# Tuning a minibinder against a mycobacterial glycosyltransferase

The target, 4,4'-diaponeurosporenoate glycosyltransferase from Mycobacteriaceae, possibly one domain of it: MTTIRHVEVVVPARNEQAHIGACLHSLRGSIAVLNAENPGVTGGITVVLNNCADGTLDVVGEFGVRVLTSGADCVGAVRQLGTADAINRARQAGVDTAELWIACTDADTVVPDDWLHRQIEFADSGLDAVIGTVTPGDVSPAIYESWLRHHDLTEGHDHVHGANLGFRADIYLRAGGFRDAESREDVGLVERIRARTQRWVATHQTSVLTSGRTESRVNGGFGTYIAGLEAEAN

The starting design, an 86-residue minibinder: MKKEEKERMLEALEEARKMPKEEFLRFLERNSRYLKDPNIALAILVIAFKYDEEAEERVVEVARRRGLSRSEIRRFLFPVRYMRER

This is the structural model for those sequences.
Amino acid sequence: MTTIRHVEVVVPARNEQAHIGACLHSLRGSIAVLNAENPGVTGGITVVLNNCADGTLDVVGEFGVRVLTSGADCVGAVRQLGTADAINRARQAGVDTAELWIACTDADTVVPDDWLHRQIEFADSGLDAVIGTVTPGDVSPAIYESWLRHHDLTEGHDHVHGANLGFRADIYLRAGGFRDAESREDVGLVERIRARTQRWVATHQTSVLTSGRTESRVNGGFGTYIAGLEAEAN
Amino acid sequence: MKKEEKERMLEALEEARKMPKEEFLRFLERNSRYLKDPNIALAILVIAFKYDEEAEERVVEVARRRGLSRSEIRRFLFPVRYMRER
Repeated sequence: MTTIRHVEVVVPARNEQAHIGACLHSLRGSIAVLNAENPGVTGGITVVLNNCADGTLDVVGEFGVRVLTSGADCVGAVRQLGTADAINRARQAGVDTAELWIACTDADTVVPDDWLHRQIEFADSGLDAVIGTVTPGDVSPAIYESWLRHHDLTEGHDHVHGANLGFRADIYLRAGGFRDAESREDVGLVERIRARTQRWVATHQTSVLTSGRTESRVNGGFGTYIAGLEAEAN
Repeated sequence: MKKEEKERMLEALEEARKMPKEEFLRFLERNSRYLKDPNIALAILVIAFKYDEEAEERVVEVARRRGLSRSEIRRFLFPVRYMRER
């Protein structure tokens, strides 16, 4: 099928000075494995700083990655900005949208070293999208065990996390992209992708570790879910 | 595996976390057919983490005997390795 030529990782970040370094370090490791396993495929990282008031910019500056800024009110617009930038740059470089893979993660997320390589294996098998799982990475073993009892990670799972989406840019565009007014922009995009193609997988094979922070401003976010588990454990 | 069977196994794992190491290793052998399920594999690895590296290595060995690929095993080890380094 159409071979991927470039992978761009898009990372929204708002006040993530404590986590973004580990995130970017893991992403550099994943790009190194991508390059080693897939000669001729290039990888890049774009961080979109959204209304940061802490030291996030200073940390990101140490990594030499592409940086955009956004004043948007919702994360959907932030993801849209980073994704649109990657698509525009790929087109200018002669990379078709069918040859461009967008990998989404969050600034408080750590990826395994084969994260991008695994996604490209799925793309090479003919898939347009990979919907991965997340697990908490900074919680006690007791909370982790409680989370496992309540969160089905099997193949064909029904979870959608903006911290772990991969998709071919052409299907992203046909699906209308991230929408800036959605409170669950990741769910909305995945629903629209699934309506337009059967070439997707929901899998644990690309699972990532994300922060179990219990304070969240977004209803239904991962941190809100972890706070519920901590309350039950007390 | 069926939903009810998975629920029963996850309940059994609540009791398995209380076992002495040798009893847990026998439990692992008796229930090794479930190691392809990521929830069960991860829960077993978190329990093994309580004991020592030998218990974790035994889970890996049993998983290989049950036909898990190297990539499947690496995926299950990733969170445990991350937690250990913290």

The site includes a target helix bearing Pro141, Tyr144, Glu145, Leu148 and Arg149, the loop after it, and a patch around Val110, Asp114, His204 and Leu209. The binder faces it with helices 1, 3 and 5. Residues numbered above 100 belong to the target, and all others to the binder.

Every structure and every change in binding described here is computed, not measured. Each variant is made from the working design, the best so far, and compared with it.

## Helix 3, helix 5 and the tail

Problem: What does F49L, in helix 3, do to the complex?

Solution: Computed binding goes up, and the mutation is carried forward. Neither Phe49 nor Leu49 keeps a steady hold on the target, so contacts do not explain the gain. The smaller side chain may fit better within the binder.

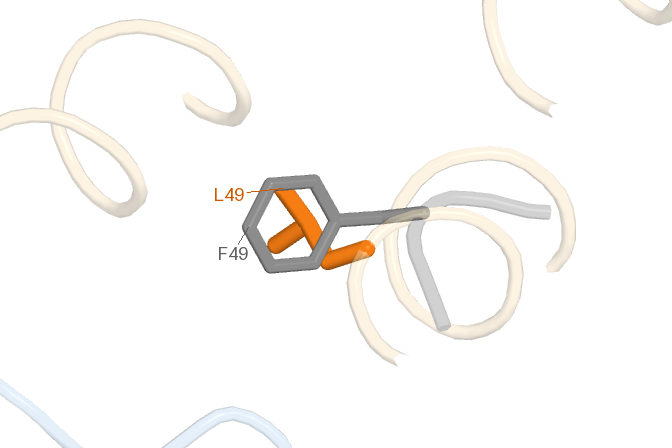
F49L, with no target residue near enough to draw; close-ups show the old side chain in gray, the new in orange and target residues in blue. The close-ups each come from a single predicted structure, whose polar contacts are dashed; a bond that most other predictions lack is treated as absent in the text.

Problem: How does R75K, in helix 5, fare?

Solution: It is predicted to destabilize the complex greatly. Like arginine, lysine forms a salt bridge with the target's Asp114, rests against Gln205 and lies near the like-charged Arg118. Such similar contacts leave the loss unexplained, though arginine's broad, flat tip may fit better.

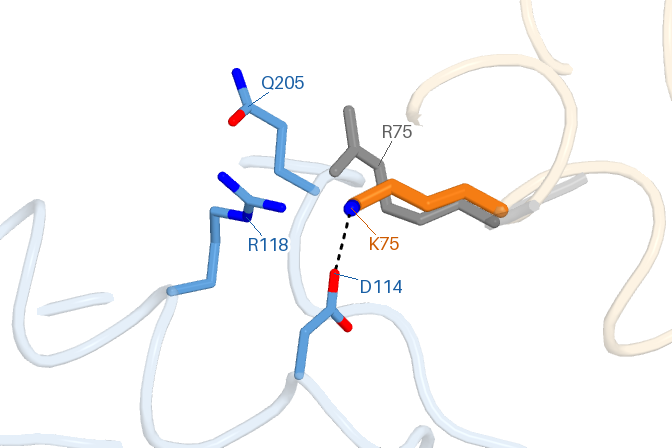
R75K with target residues Asp114, Arg118 and Gln205.

Problem: What follows from R75H and P79I together, both in helix 5?

Solution: Computed binding drops sharply. Arg75 pairs with the target's Asp114 and Pro79 lies against Leu209, but the variant cannot be placed reliably on the target. Histidine is shorter and mostly uncharged, and isoleucine may reshape the helix; either could be responsible.

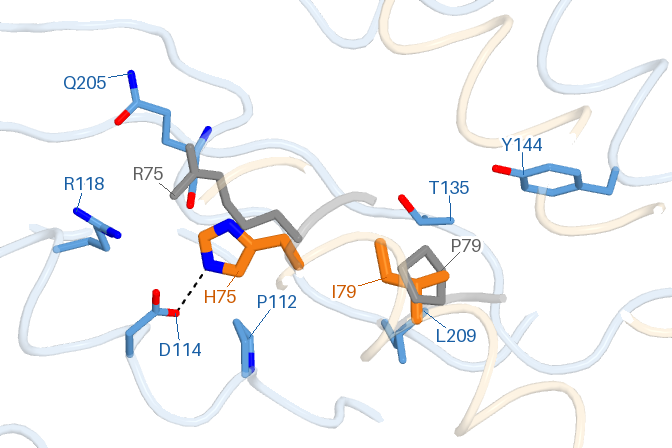
R75H and P79I with target residues including Asp114, Gln205 and Leu209.

Problem: What is the effect of R86K, at the binder's tail?

Solution: Computed binding is essentially unchanged, so Arg86 stays. Arginine leans against the target's Asp138, while lysine forms a salt bridge with it. At a presumably mobile chain end, either positive side chain seems to serve.

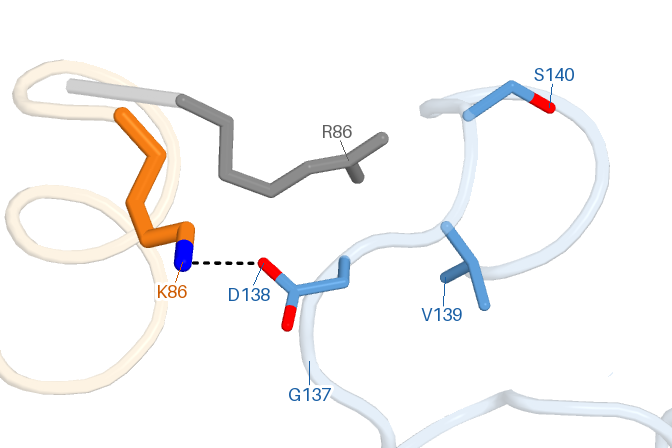
R86K beside target residues Gly137 to Ser140.

## Helices 1 and 5

Problem: What happens with R17Q, in helix 1?

Solution: Computed binding goes down. Arg17 forms a salt bridge with the target's Glu145, whereas neutral Gln17 finds no lasting partner. The binder's Glu14 also loses its bridge to Arg149. Charge pairing along this target helix appears to matter.

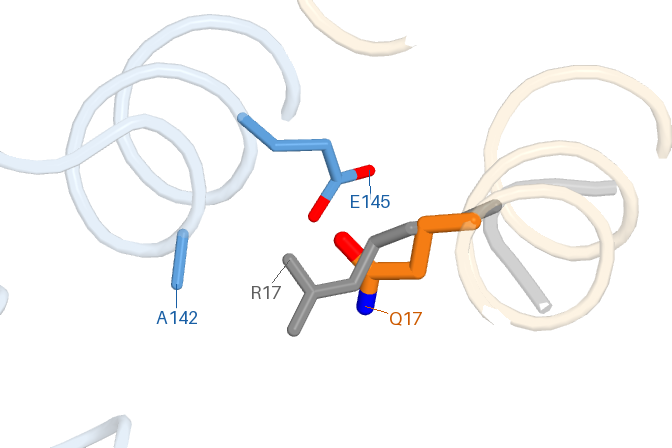
R17Q with target residues Ala142 and Glu145.

Problem: What comes of combining L10F, in helix 1, with R70E, in helix 5?

Solution: The pair is predicted to stabilize the complex, and both join the working design. Leu10 touches the target's Arg149, while the larger Phe10 also reaches Leu148. Position 70 has no steady target contact with either side chain, yet nearby Arg74 gains a bridge to Asp114, Arg75 meets Pro112 and Phe76 meets His204. Tyr82 loses touch with Gly137. Broader nonpolar cover from the ring is a plausible cause, but neither mutation is tested alone.

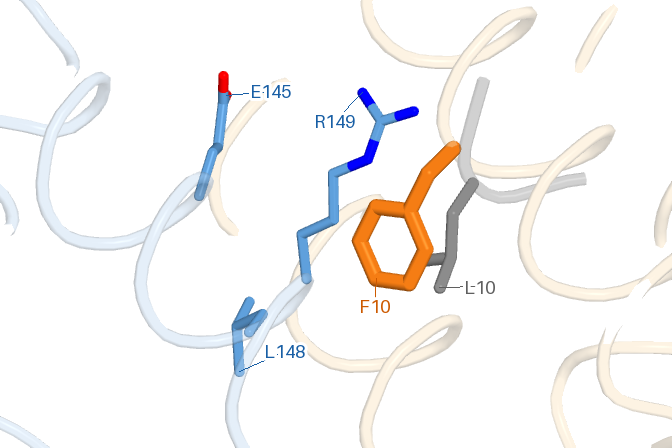
L10F with target residues Glu145, Leu148 and Arg149.

Problem: How does the complex respond to Y82V, in helix 5?

Solution: The mutation is predicted to destabilize it. Tyr82 spans the target's Val110 and Leu209, but valine reaches only Leu209. The binder's Lys6 and Arg74 lose their salt bridges too. This nonpolar patch probably needs a large side chain to cover it.

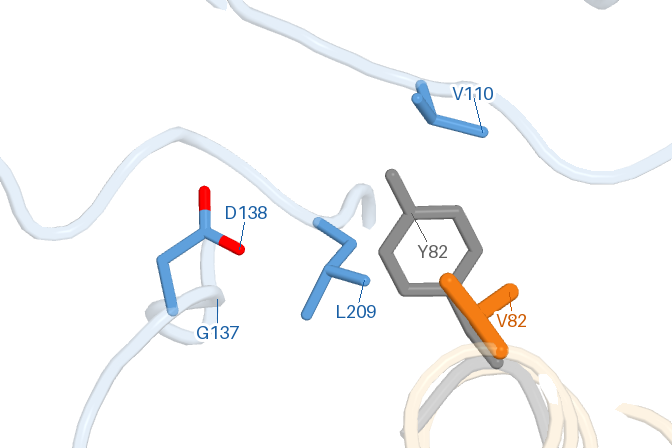
Y82V with target residues Val110, Gly137, Asp138 and Leu209.

Problem: What do K6R and E7W do together in helix 1?

Solution: Computed binding holds about level, and neither is kept. Arg6 preserves the salt bridge that Lys6 makes with the target's Asp152. Trp7, like Glu7, only grazes Arg149, so its large ring adds little to the interface.

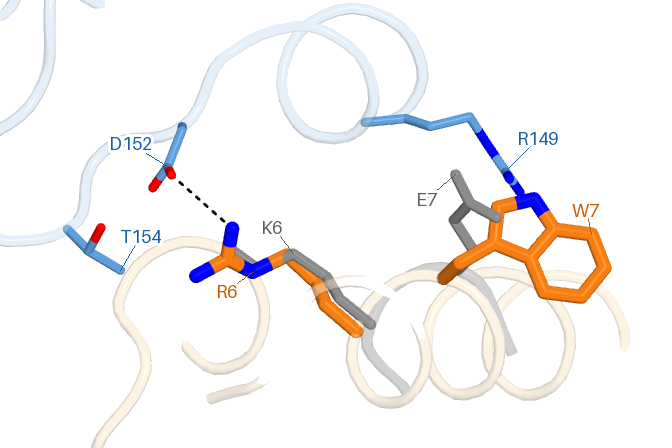
K6R and E7W with target residues Arg149, Asp152 and Thr154.

Problem: Where does R17W, in helix 1, leave the design?

Solution: Computed binding falls. Tryptophan lies against the target's Pro141, Ala142 and Glu145, and hydrogen-bonds to Glu145, but arginine's salt bridge is gone. Lys6 also loses its bridge to Asp152. Taken with R17Q, this suggests that positive charge is worth more here than added surface.

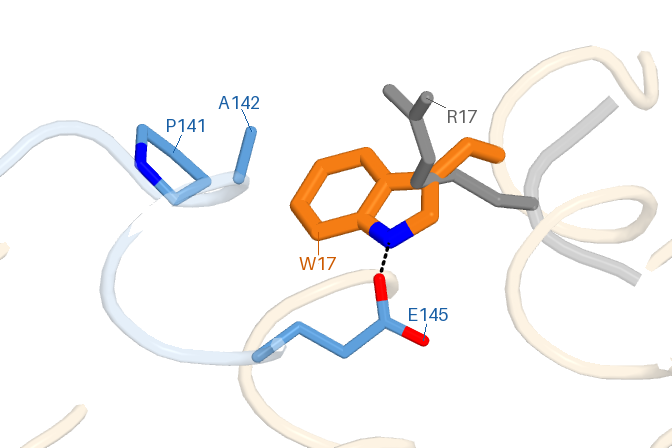
R17W with target residues Pro141, Ala142 and Glu145.

## Helix 5 and the start of helix 3

Problem: What does S71P, in helix 5, change?

Solution: Computed binding scarcely moves, and Ser71 stays. Both serine and proline just brush the target's Arg118. Proline often disrupts helices, but may be tolerated here because it sits near the start of one.

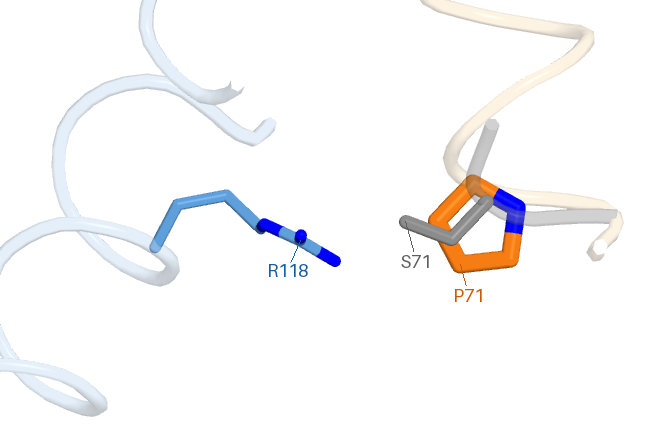
S71P with the target's Arg118.

Problem: What is the result of N39D, in helix 3?

Solution: It is predicted to destabilize the complex severely. Asn39 hydrogen-bonds to the target's backbone at Leu148, His151 and Leu153, while the variant has no dependable modelled placement. Aspartate is similar in shape, but its side chain cannot donate hydrogen bonds, and its charge would probably repel backbone carbonyl oxygens.

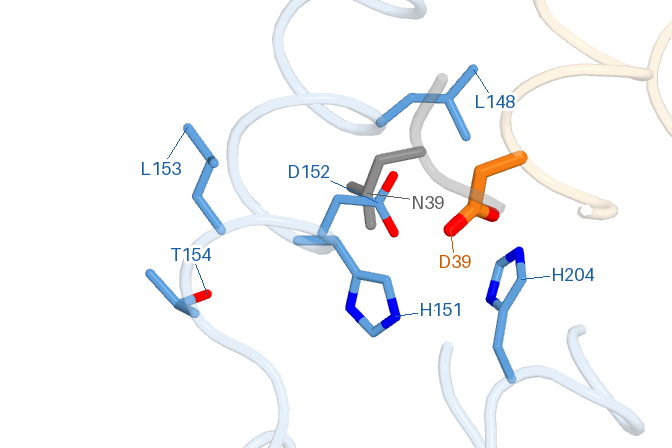
N39D with target residues including Leu148, His151 and Leu153.

Problem: How does R75K, in helix 5, fare alongside R86V in the tail?

Solution: Computed binding goes down steeply. Lys75 keeps the bridge to the target's Asp114 and a hydrogen bond to the Gln205 backbone, but lacks arginine's contacts with Pro112 and Ser207. Val86 gives up the bridge Arg86 now makes to Asp138. R75K alone already brings a large predicted loss, so the valine's share is unclear.

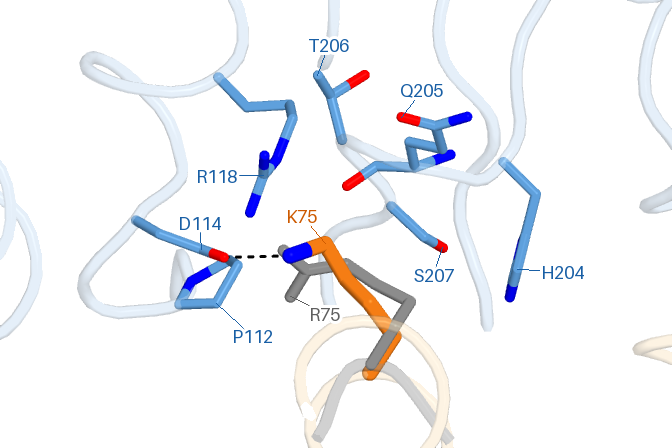
R75K with target residues including Pro112, Asp114, Gln205 and Ser207.

Problem: What happens with N39H, in helix 3?

Solution: A large fall in computed binding follows. Histidine retains hydrogen bonds to the target's backbone at His151 and Leu153 but misses Leu148, and neighboring Pro38 loses contact with Thr154. Together with N39D, this suggests that the loop needs both the size and the bonding pattern of asparagine's amide.

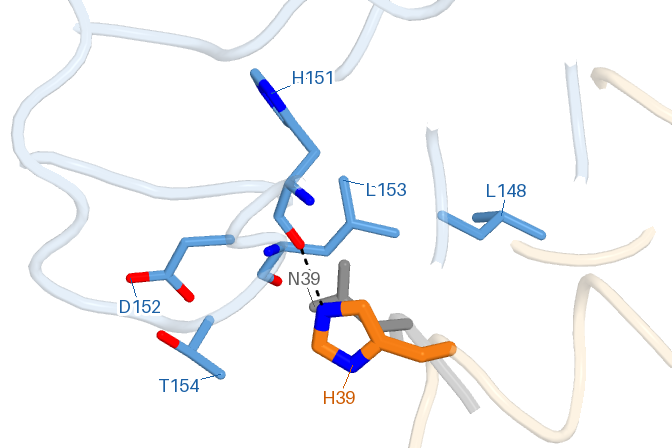
N39H with target residues including Leu148, His151, Leu153 and Thr154.

## Helices 1 and 3, with Phe76

Problem: What does E11D, in helix 1, do?

Solution: It leaves computed binding about where it was and is not kept. Glu11 hardly meets the target's Arg149, while Asp11 forms a salt bridge with it. However, the binder's Glu14 loses its own bridge to that arginine, so one pairing seems simply to replace another.

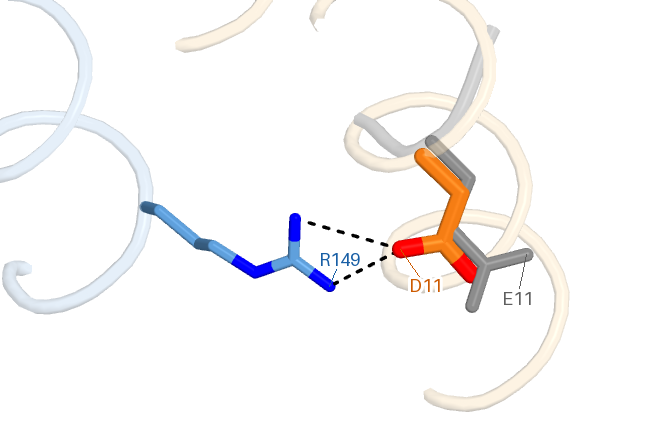
E11D with the target's Arg149.

Problem: How does L42T, in helix 3, affect the complex?

Solution: Strong destabilization is predicted. Leu42 rests against the target's Leu148; threonine touches both Leu148 and Tyr144, but elsewhere Lys6 and Arg75 lose their salt bridges. A short side chain that branches near the backbone suits helices poorly and may shift how the binder sits.

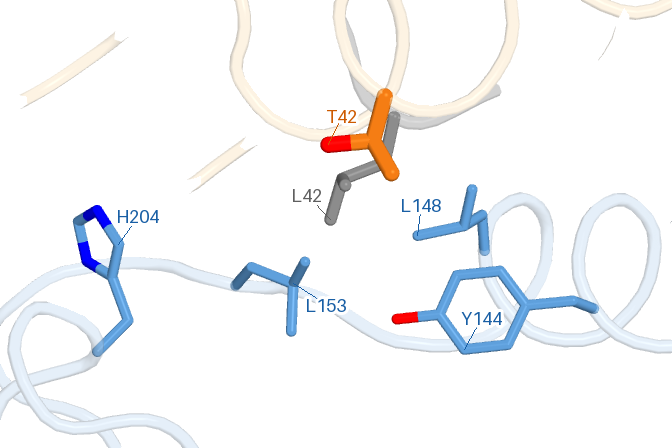
L42T with target residues Tyr144, Leu148, Leu153 and His204.

Problem: What comes of F10V, in helix 1, together with F76Y, in helix 5?

Solution: Computed binding goes down by a wide margin. Phe10 covers the target's Leu148 and Arg149, whereas valine only skims Arg149. Tyr76 lies against His204 just as Phe76 does. The lost cover at position 10 is the more visible cause, but the added hydroxyl at 76 may also contribute.

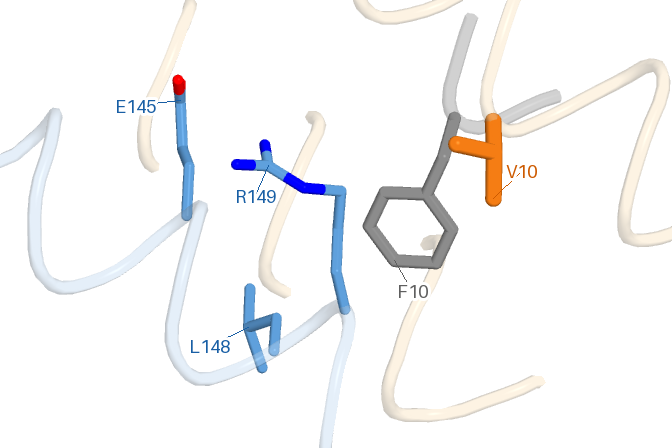
F10V with target residues Glu145, Leu148 and Arg149.

Problem: What is the effect of L42E, in helix 3?

Solution: Computed binding goes up, and the mutation is kept. Glutamate preserves leucine's contact with the target's Leu148 and adds hydrogen bonds to Tyr144 and His204. Its carbon stem can lie along a nonpolar neighbor while its carboxylate reaches polar groups, which threonine is probably too short to do.

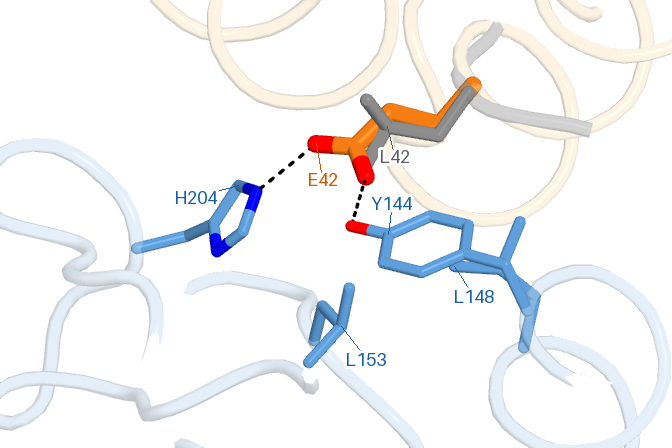
L42E with target residues Tyr144, Leu148, Leu153 and His204.

## The whole interface

The best design carries L10F, L42E, F49L and R70E. Its computed binding is far above that of the start, and its interface is predicted with confidence.

Final sequence: MKKEEKERMFEALEEARKMPKEEFLRFLERNSRYLKDPNIAEAILVIALKYDEEAEERVVEVARRRGLSESEIRRFLFPVRYMRER

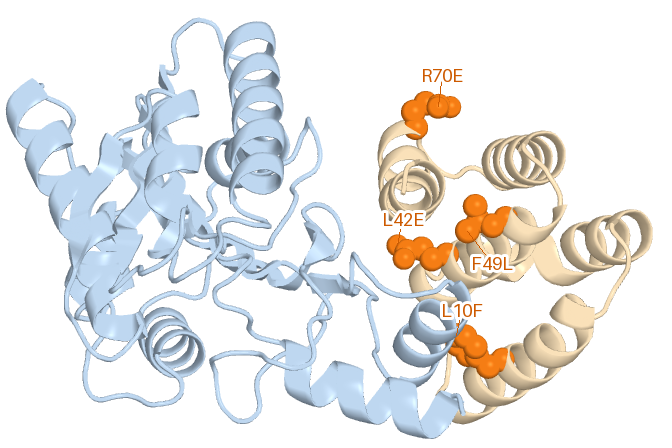
The final complex, with the target in pale blue, the binder in pale orange and the side chains that differ from the start as orange spheres.

At the center of the site, the predictions favor precise hydrogen bonding: asparagine at binder position 39 for the target's backbone at Leu148, His151 and Leu153, and glutamate at 42 for Tyr144 and His204.

Around it, they favor matched charges: arginine at 17 for the target's Glu145, and at 75 for Asp114 and its surroundings. Lysine or arginine appears to serve at 6, facing Asp152, and at 86, facing Asp138, while an acidic residue in helix 1 pairs with Arg149.

Large rings suit the nonpolar patches in these models, with Tyr82 over the target's Val110 and Leu209, beside the untested Phe78. Phe10 over Leu148 also looks favorable, though it is only ever changed alongside another position. Away from the contacts, Leu49 is preferred to phenylalanine.

The predictions argue against removing the charge at 17, putting lysine at 75, placing aspartate or histidine at 39, or shrinking to threonine at 42 or valine at 82. Extra contacts bring no predicted gain when they come at the cost of an existing salt bridge, as with Trp17 and Asp11.